# Editing a nanobody against ClpA

The target, from the ATP-dependent Clp protease ATP-binding subunit ClpA of Actinomycetospora: MRLTSRSSRSLDLARSEAVGLGAEGIGTAHLLLGLVREGRERADPLLADVDPERVRGLLPMRVPDGGSLPLTPGAAAALTVAARDVGGARVDVAHLLAAVLTHPSSDAVGVLERLGIDPGHLWARARSVASAPIPLLVRP

The starting nanobody: DVQLQESGGGLVQAGGSLRLSCAASGSISNFDPMGWWRQAPGKEREFVARIFTGGWIQLADSVKGRFTISIDSAENTLALQMNRLKPEDTAVYYCFAVDSKGYWGQGTQVTVSS

Predicted complex (target, then binder):
């Protein structure tokens, strides 16, 4: 799977957060947290209203095992959806965000609901960004 | 493989202070987060404090206002300044650091006598 630098950073942050919280796997809520943290680094308006500390505060903390973590089935499915969506192009943060919010039962959706953020509205905004033509003059 | 080594533990009277250090075999800037956990006899290990890239700090409620976490880039160490120590702070203190996986130190004993 090919990732933009922003998407790669978002996944690294998600992994670090899940390990630090002592999770048993990297879930869609950790993917959301990684996206939110990366978005804050970029001042990205797509995620401007989501506070990473509030997201983290809703995730359980357990004693970490001191190793690496697998993706949960839900997180792995979200990455597969994002990869298929781009059809061989690089997966960007909007593709990842839309993918983690696709299923109503996803932990990422549950976190947004608890924060009072409409997951369907955010999904639609992510889809709009993900589907936008990429200007040739601004591609890295 | 990353190696973490704590130091600075010891015996102190209640109300006293200690400063713990955690040395890493790799660059400390590679970790996000780094922090401290502790384990009292007969209890599960519990979270104490951690610091994230960008300077975000989280402290357990039981230590807020008494403990300060910091990174010393020149020494390549994580520090925990522990003030106004109480007997219930008695524990083995462990450094924990995250890059692509988690790493534990060996621990340092802190004993607070009344």
């Amino acid at each position: 799977m090919r990732l933009t630098s922003r998407s790669s950073r978002s996944l690294d942050l998600a992994r670090s957060e899940a390990v630090g919280l002592g999770a048993e796997g990297i879930g869609t809520a950790h993917l959301l947290l990684g996206l939110v943290r990366e978005g804050r680094e970029r001042a990205d308006p797509l995620l401007a209203d989501v506070d990473p500390e509030r997201v983290r505060g809703l995730l359980p903390m357990r004693v970490p095992d001191g190793g690496s973590l697998p993706l949960t089935p839900g997180a792995a499915a979200a990455l597969t959806v994002a990869a298929r969506d781009v059809g061989g192009a690089r997966v960007d943060v909007a593709h990842l965000l839309a993918a983690v919010l696709t299923h109503p039962s996803s932990d990422a959706v549950g976190v947004l609901e608890r924060l009072g953020i409409d997951p369907g509205h955010l999904w639609a905004r992510a889809r709009s960004v993900a589907s936008a033509p990429i200007p040739l003059l601004v591609r890295p | 493989d990353v190696q973490l080594q704590e130091s600075g533990g010891g015996l102190v009277q209640a109300g006293g202070s200690l400063r713990l250090s955690c040395a890493a075999s790799g660059s400390i800037s590679n970790f996000d987060p780094m922090g401290w956990w502790r384990q009292a006899p007969g209890k599960e290990r519990e979270f104490v404090a951690r610091i994230f890239t960008g300077g975000w700090i989280q402290l357990a409620d039981s230590v807020k206002g008494r403990f300060t976490i910091s990174i010393d880039s020149a020494e390549n160490t994580l520090a925990l300044q522990m003030n106004r120590l109480k007997p219930e702070d008695t524990a083995v203190y462990y450094c924990f650091a995250v890059d692509s996986k988690g790493y534990w130190g060996q621990g340092t004993q802190v004993t607070v006598s009344s």

The target site comprises helical residues, including S16, E17, V19, G20, R37, E53 and R56, and a loop from M61 to S68. The binder's CDRs address mainly the helices, while its framework residues W37, R45, F47 and W104 meet the loop. Numbering runs sequentially along each chain, not by an antibody scheme.

All structures and binding effects here are predicted, not measured. Each trial edits the binder and is compared with the incumbent, the best design so far.

## Trial 1: F52->Y/G102->V

Q: Does F52->Y/G102->V strengthen or weaken the predicted complex?

A: It does neither, so the start remains the incumbent. In CDR2, tyrosine keeps phenylalanine's contact with target R56 and adds a hydrogen bond. In CDR3, V102 trades a backbone hydrogen bond with target G67 for contact with P64 and D65. Gain and loss may cancel.

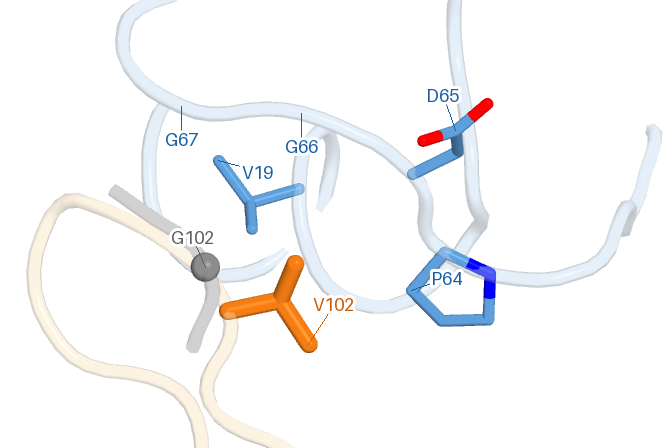
G102->V near target P64, D65 and G67, with old side chains gray, new ones orange and target residues blue. Throughout, dashed lines are the polar contacts of just the one model drawn; the text goes by what most predictions agree on, which may be fewer bonds.

## Trial 2: D32->S/F96->T/D99->H/G102->N

Q: Is D32->S/F96->T/D99->H/G102->N predicted to be better, worse or a tie?

A: Far worse. CDR1 loses the charge behind D32's salt bridge to target R37, and CDR3 loses the ring lying against target P64. Positions 99 and 102 had bonded through their backbones to target S16 and G67. The variant cannot be placed reliably, so the cause stays open.

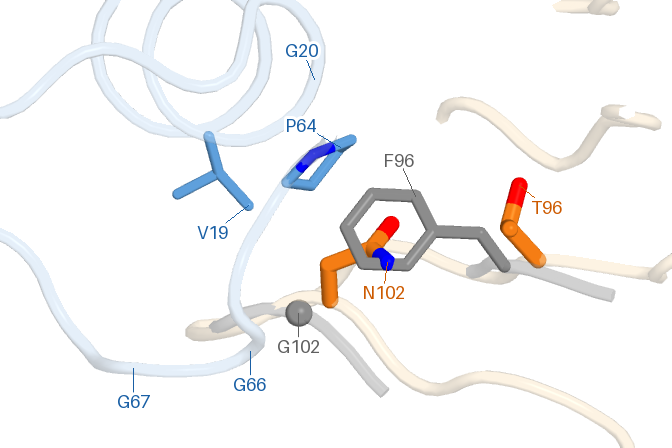
G102->N and F96->T near target V19, P64 and G67.

## Trial 3: P33->E/R50->V

Q: Which way does P33->E/R50->V shift predicted affinity?

A: Steeply downward. P33 only grazed target S16, but R50, in CDR2, hydrogen-bonded to the backbone of target G20, which valine's side chain cannot do. That loss is a plausible cause, though no dependable binding geometry emerges.

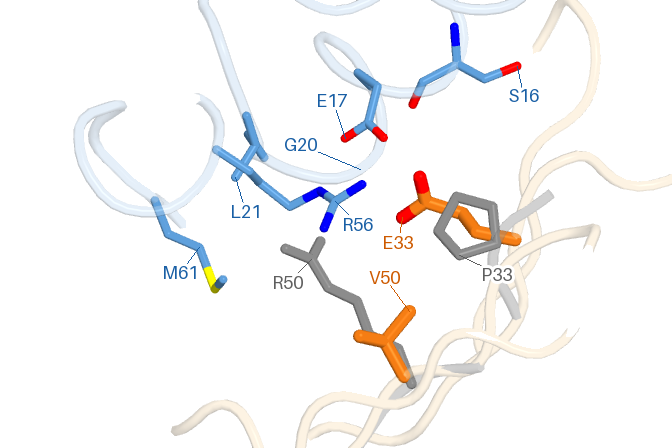
R50->V and P33->E, overlaid on the earlier design's pose, near target S16, G20 and R56.

## Trial 4: F52->Y/W56->Y

Q: Would you expect F52->Y/W56->Y to make a better or a worse binder?

A: A better one, by prediction, and it becomes the incumbent. Y52 again hydrogen-bonds to target R56. Its CDR2 neighbor Y56 lies against target E53 and R56, whereas tryptophan lay against target R37 and P52. Tyrosines plausibly suit this charged patch by combining a flat ring with a polar tip. Y52 also features in the first trial's tie, so its partner edit seems to matter.

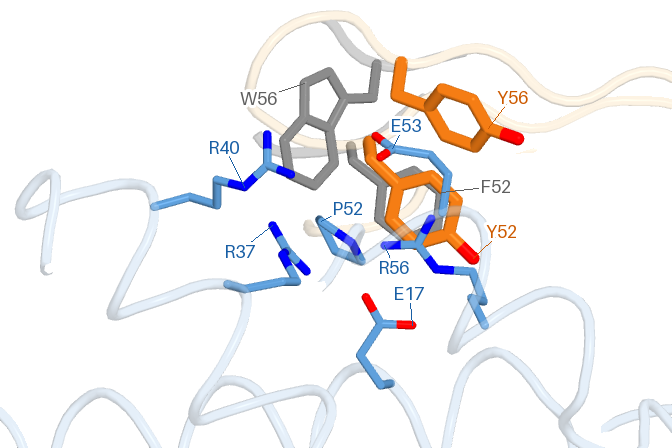
W56->Y and F52->Y among target R37, P52, E53 and R56.

## Trial 5: P33->Q/Q58->E/F96->L/D99->K

Q: Does P33->Q/Q58->E/F96->L/D99->K strengthen or weaken the modelled complex?

A: It strengthens it, and all four edits carry forward. Q33 replaces proline's contact with target G20 by a hydrogen bond to the S16 backbone. Position 58 in CDR2, previously unengaged, now forms a salt bridge with target R56. L96 still meets target P64, and K99 keeps the backbone bond to target S16. Y52 also gains a hydrogen bond to target E17. The added polar bonds may explain the gain, but no edit is isolated.

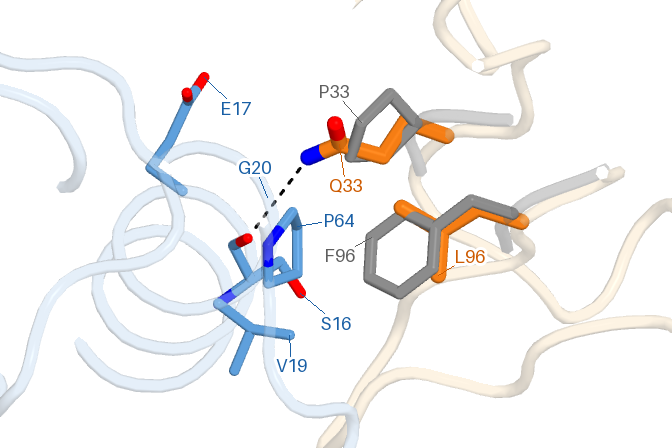
F96->L and P33->Q near target S16, G20 and P64.

## Trial 6: Y52->E/Y56->E

Q: Which tag fits the prediction for Y52->E/Y56->E: better, worse or tie?

A: Worse, by a wide margin. The glutamates form salt bridges with target R37, R40 and R56, but also sit near the acidic E17 and E53. Binder D32 loses its bridge to target R37, and binder R50 its bond to target G20. New salt bridges apparently cannot repay the lost rings and disrupted neighbors.

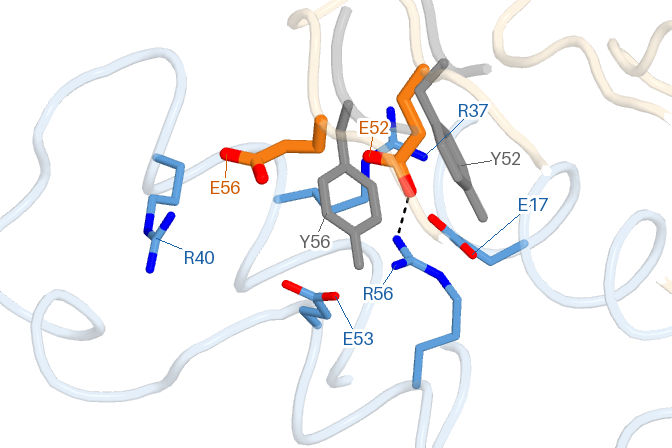
Y52->E and Y56->E among target E17, R37, R40, E53 and R56.

## Trial 7: Y52->R/L96->R

Q: In which direction should Y52->R/L96->R move affinity?

A: Sharply downward, in the prediction. R52 pairs with target E17 but faces the like charge of target R56. R96 stays against target P64 and bonds to the V19 backbone, while binder W37, R45 and G102 lose contacts with the target loop. Alongside trial 6, this suggests that either charge at 52 meets a repelling neighbor.

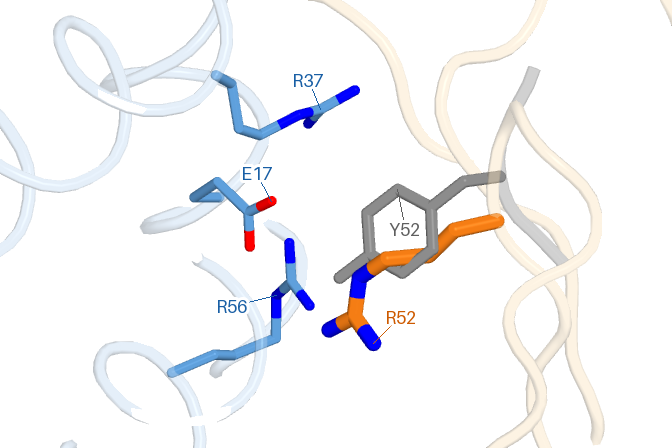
Y52->R among target E17, R37 and R56.

## Trial 8: T53->S/G102->A

Q: Could you assess whether T53->S/G102->A makes a better or a worse binder?

A: Neither; predicted binding is comparable, and the incumbent stands. Position 53 in CDR2 goes from unengaged to brushing target R37. A102 gives up glycine's backbone bond, which in the incumbent goes to target G66, while binder W104 gains contact with target V63. That bond looks dispensable.

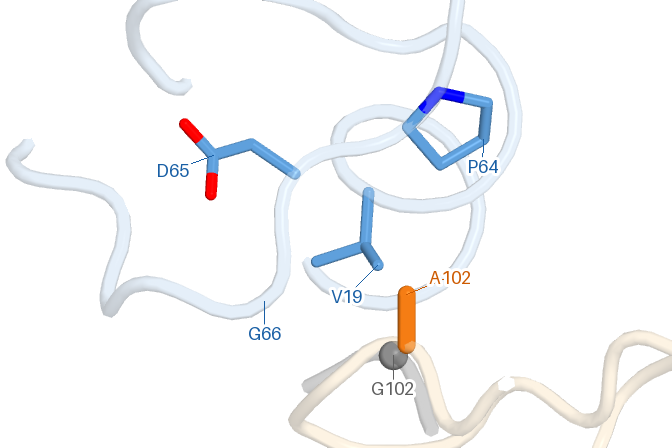
G102->A beside target V19, P64, D65 and G66.

## Trial 9: S29->D/G102->A

Q: Is S29->D/G102->A expected to strengthen or weaken the complex?

A: Neither is expected. Position 29 in CDR1 makes no lasting target contact as serine or aspartate, so its new charge has no partner. A102 again swaps the backbone bond for light contact with the target loop.

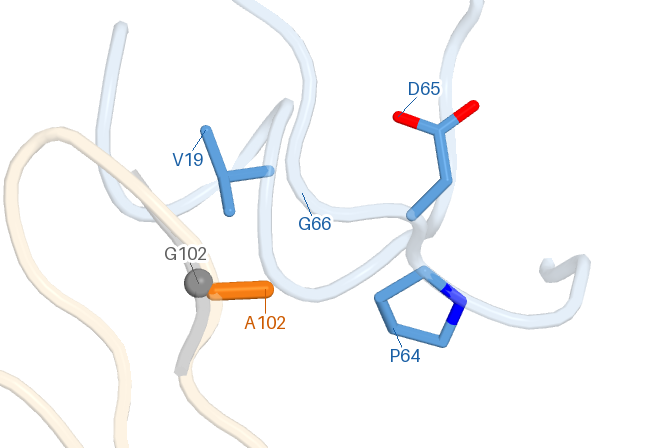
G102->A near target P64, D65 and G66.

## Trial 10: G54->S/S100->T

Q: Better, worse or tie: what is predicted for G54->S/S100->T?

A: A tie. Position 54 in CDR2 stays clear of the target. In CDR3, threonine's extra methyl group turns a glancing contact with target R15 into a firmer one, without evident benefit.

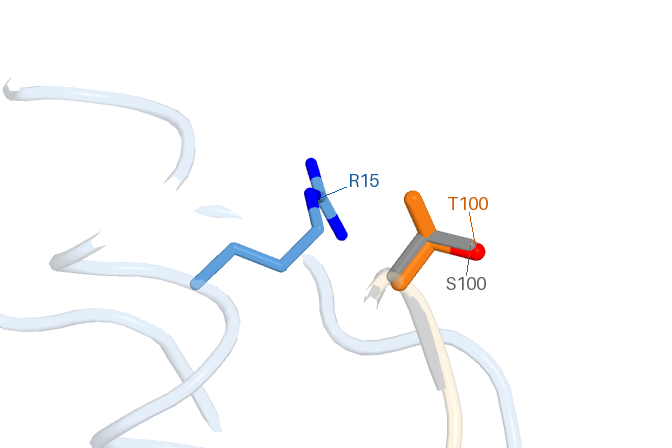
S100->T beside target R15.

## Trial 11: Q33->Y/L96->F/S100->W/G102->A

Q: Predict the direction in which Q33->Y/L96->F/S100->W/G102->A shifts affinity.

A: Downward; affinity likely drops a long way. Y33 bonds to the backbone of target G20 instead of S16, and binder R50 loses its own bond to G20. F96 loses hold of target P64, while W100 rests against target R15. Since A102 is tolerated elsewhere, suspicion falls on the three added aromatics, which may crowd the interface.

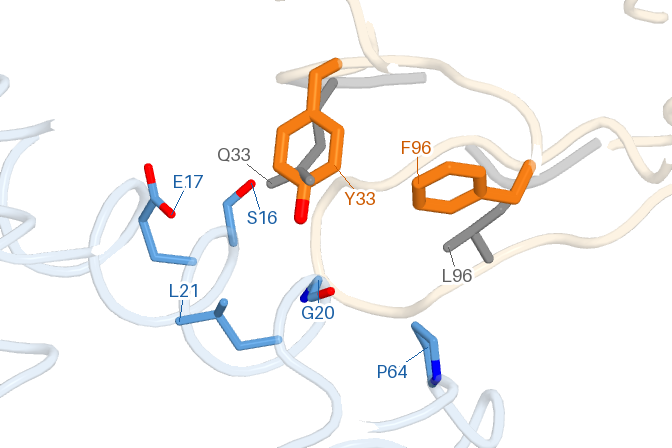
Q33->Y and L96->F near target S16, G20 and P64.

## Trial 12: S100->T/G102->A

Q: Does S100->T/G102->A give a better or a worse binder?

A: Neither, according to the prediction. T100 leans on target R15, and A102 forgoes the bond to target G66. Each edit has appeared in a tie, and combining them adds no advantage.

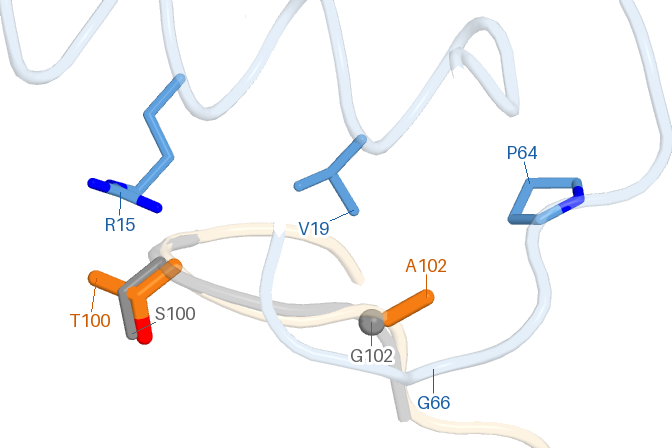
G102->A and S100->T near target R15, P64 and G66.

## Trial 13: M34->V/G54->T/S100->T/G102->A

Q: Does M34->V/G54->T/S100->T/G102->A tighten or loosen the modelled complex?

A: It does neither. T100 and A102 repeat their contacts from trial 12. Positions 34 in CDR1 and 54 in CDR2 do not engage the target before or after, which probably explains their tolerance.

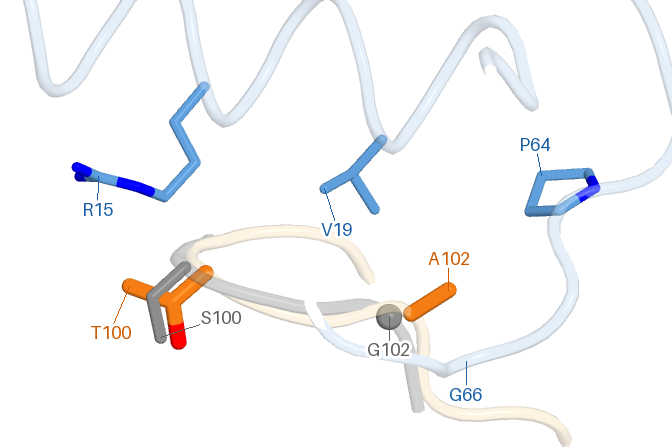
G102->A and S100->T beside target R15, V19, P64 and G66.

## Trial 14: Y52->S/Y56->H/E58->D/V98->F

Q: How would you tag Y52->S/Y56->H/E58->D/V98->F: better, worse or tie?

A: Much worse in the prediction, with no trustworthy placement. S52 lacks the ring that spanned target E17, R37 and R56, H56 offers target E53 a smaller ring, and D58 has less reach toward target R56. F98 adds bulk where valine fitted against target S16, V19 and G20. Any of these could contribute.

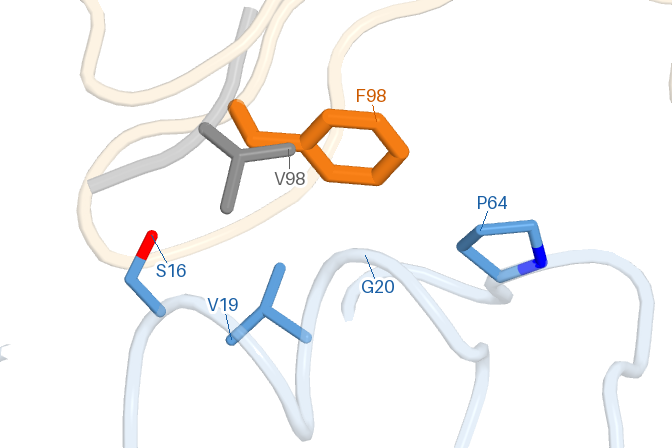
V98->F near target S16, V19 and G20.

## Trial 15: Y52->L/Y56->W/S100->G/G102->K

Q: Where does Y52->L/Y56->W/S100->G/G102->K send predicted affinity?

A: Far downward. Leucine cannot make Y52's hydrogen bonds to target E17 and R56, and W56 restores the bulkier starting residue. G100 may loosen CDR3, and K102 puts a long side chain where glycine met target G66. These remain guesses, because the modelled arrangement is uncertain.

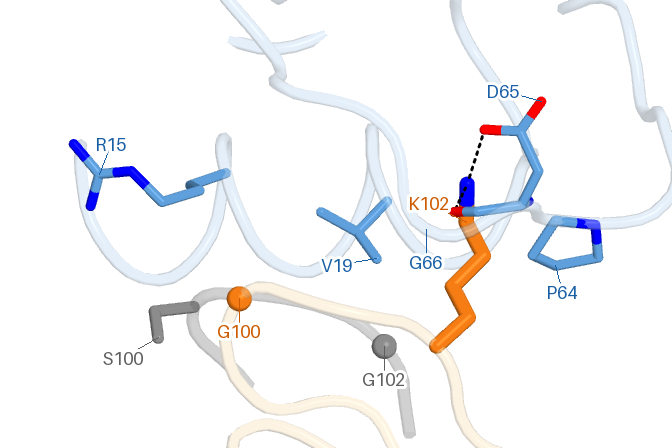
G102->K and S100->G near target R15, P64 and D65.

## Trial 16: N30->S/L96->F/K99->R/G102->K

Q: Would N30->S/L96->F/K99->R/G102->K make this a better or a worse binder?

A: A worse one, as predicted here. R99 only skims target S16, losing the backbone bond that both aspartate and lysine made. K102 exchanges the bond to target G66 for contact with P64 and D65. F96 touches target G20 and P64, and position 30 in CDR1 stays unengaged. Losing both CDR3 backbone bonds may be the cost.

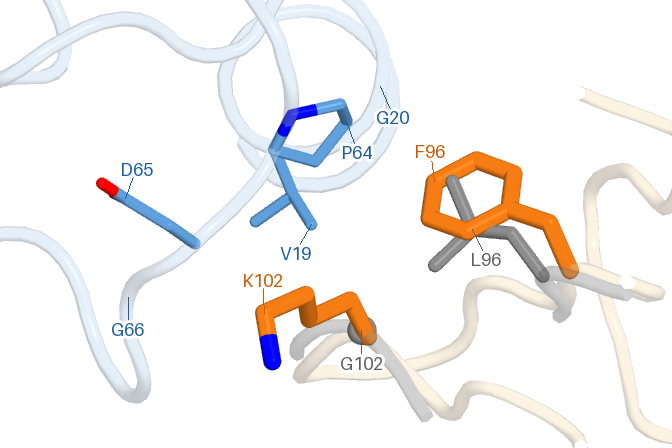
G102->K and L96->F near target G20, P64, D65 and G66.

## Trial 17: D32->N/Y56->K/L96->P/G102->T

Q: Does D32->N/Y56->K/L96->P/G102->T strengthen or weaken predicted binding?

A: It weakens it greatly, leaving no credible docked structure. N32 lacks the charge for a salt bridge with target R37, and K56 removes the ring against target E53. Proline at 96, the position facing target P64, may distort the base of CDR3, while T102 replaces a flexible glycine. The effects cannot be separated.

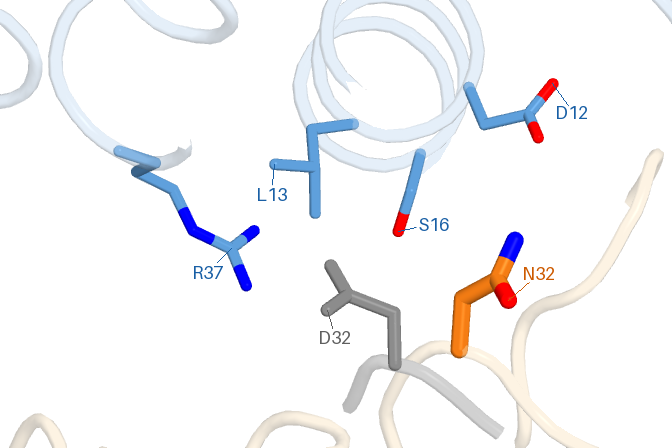
D32->N near target L13, S16 and R37.

## Trial 18: R50->Y/Y52->R/E58->R/L96->F

Q: Is the prediction for R50->Y/Y52->R/E58->R/L96->F better, worse or a tie?

A: Worse. Y50 lies against target M61 in place of arginine's bond to G20. R52 pairs with target E17 but sits near the positive R37 and R56, and R58 forfeits the salt bridge to target R56. F96 keeps contact with target P64, while binder Q33 loses its bond to target S16. Added positive charge probably suits these target arginines poorly.

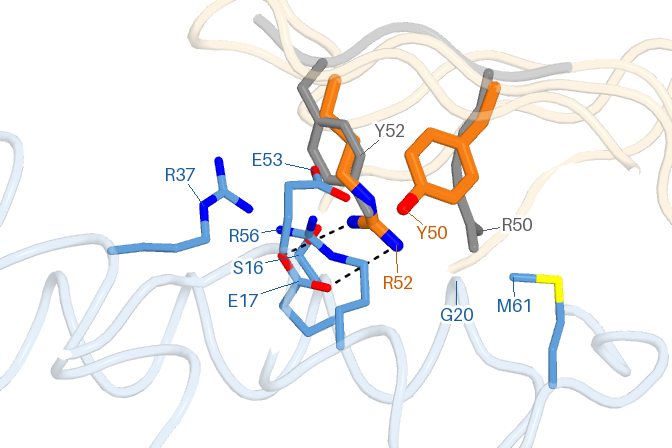
Y52->R and R50->Y among target E17, G20, R37, R56 and M61.

## What this target wants

The best design overall comes from trial 5, carries P33->Q/F52->Y/W56->Y/Q58->E/F96->L/D99->K, and has a confidently predicted interface: DVQLQESGGGLVQAGGSLRLSCAASGSISNFDQMGWWRQAPGKEREFVARIYTGGYIELADSVKGRFTISIDSAENTLALQMNRLKPEDTAVYYCLAVKSKGYWGQGTQVTVSS

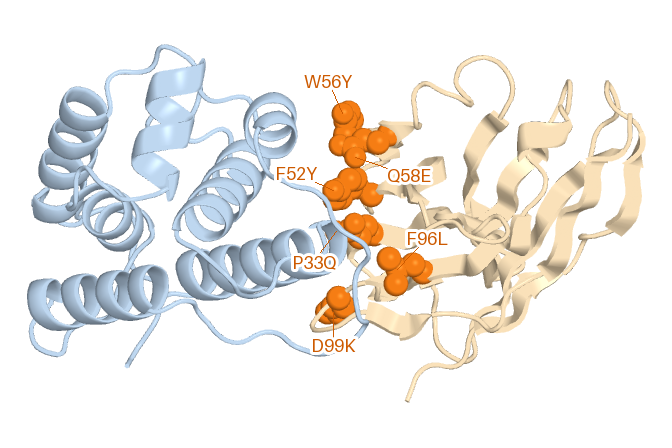
The final complex, with the target pale blue, the binder pale orange and side chains that differ from the start as orange spheres.

On the charged helical patch, the predictions favor tyrosines at binder positions 52 and 56, flanked by acids: D32 for target R37 and E58 for target R56. They favor binder Q33, R50 and K99 hydrogen-bonding at target S16 and G20, and compact hydrophobic residues at 96 and 98 against target P64 and V19. Binder W37, R45, F47 and W104 hold the target loop, though no trial edits them.

Modest edits at binder positions 29, 34, 53, 54, 100 and 102 appear tolerated but unrewarded. The predictions disfavor variants that put a charge at 52, remove the acid at 32, replace R50 or add several aromatics near the helix. Because edits always come in groups, these preferences remain inferences about individual positions.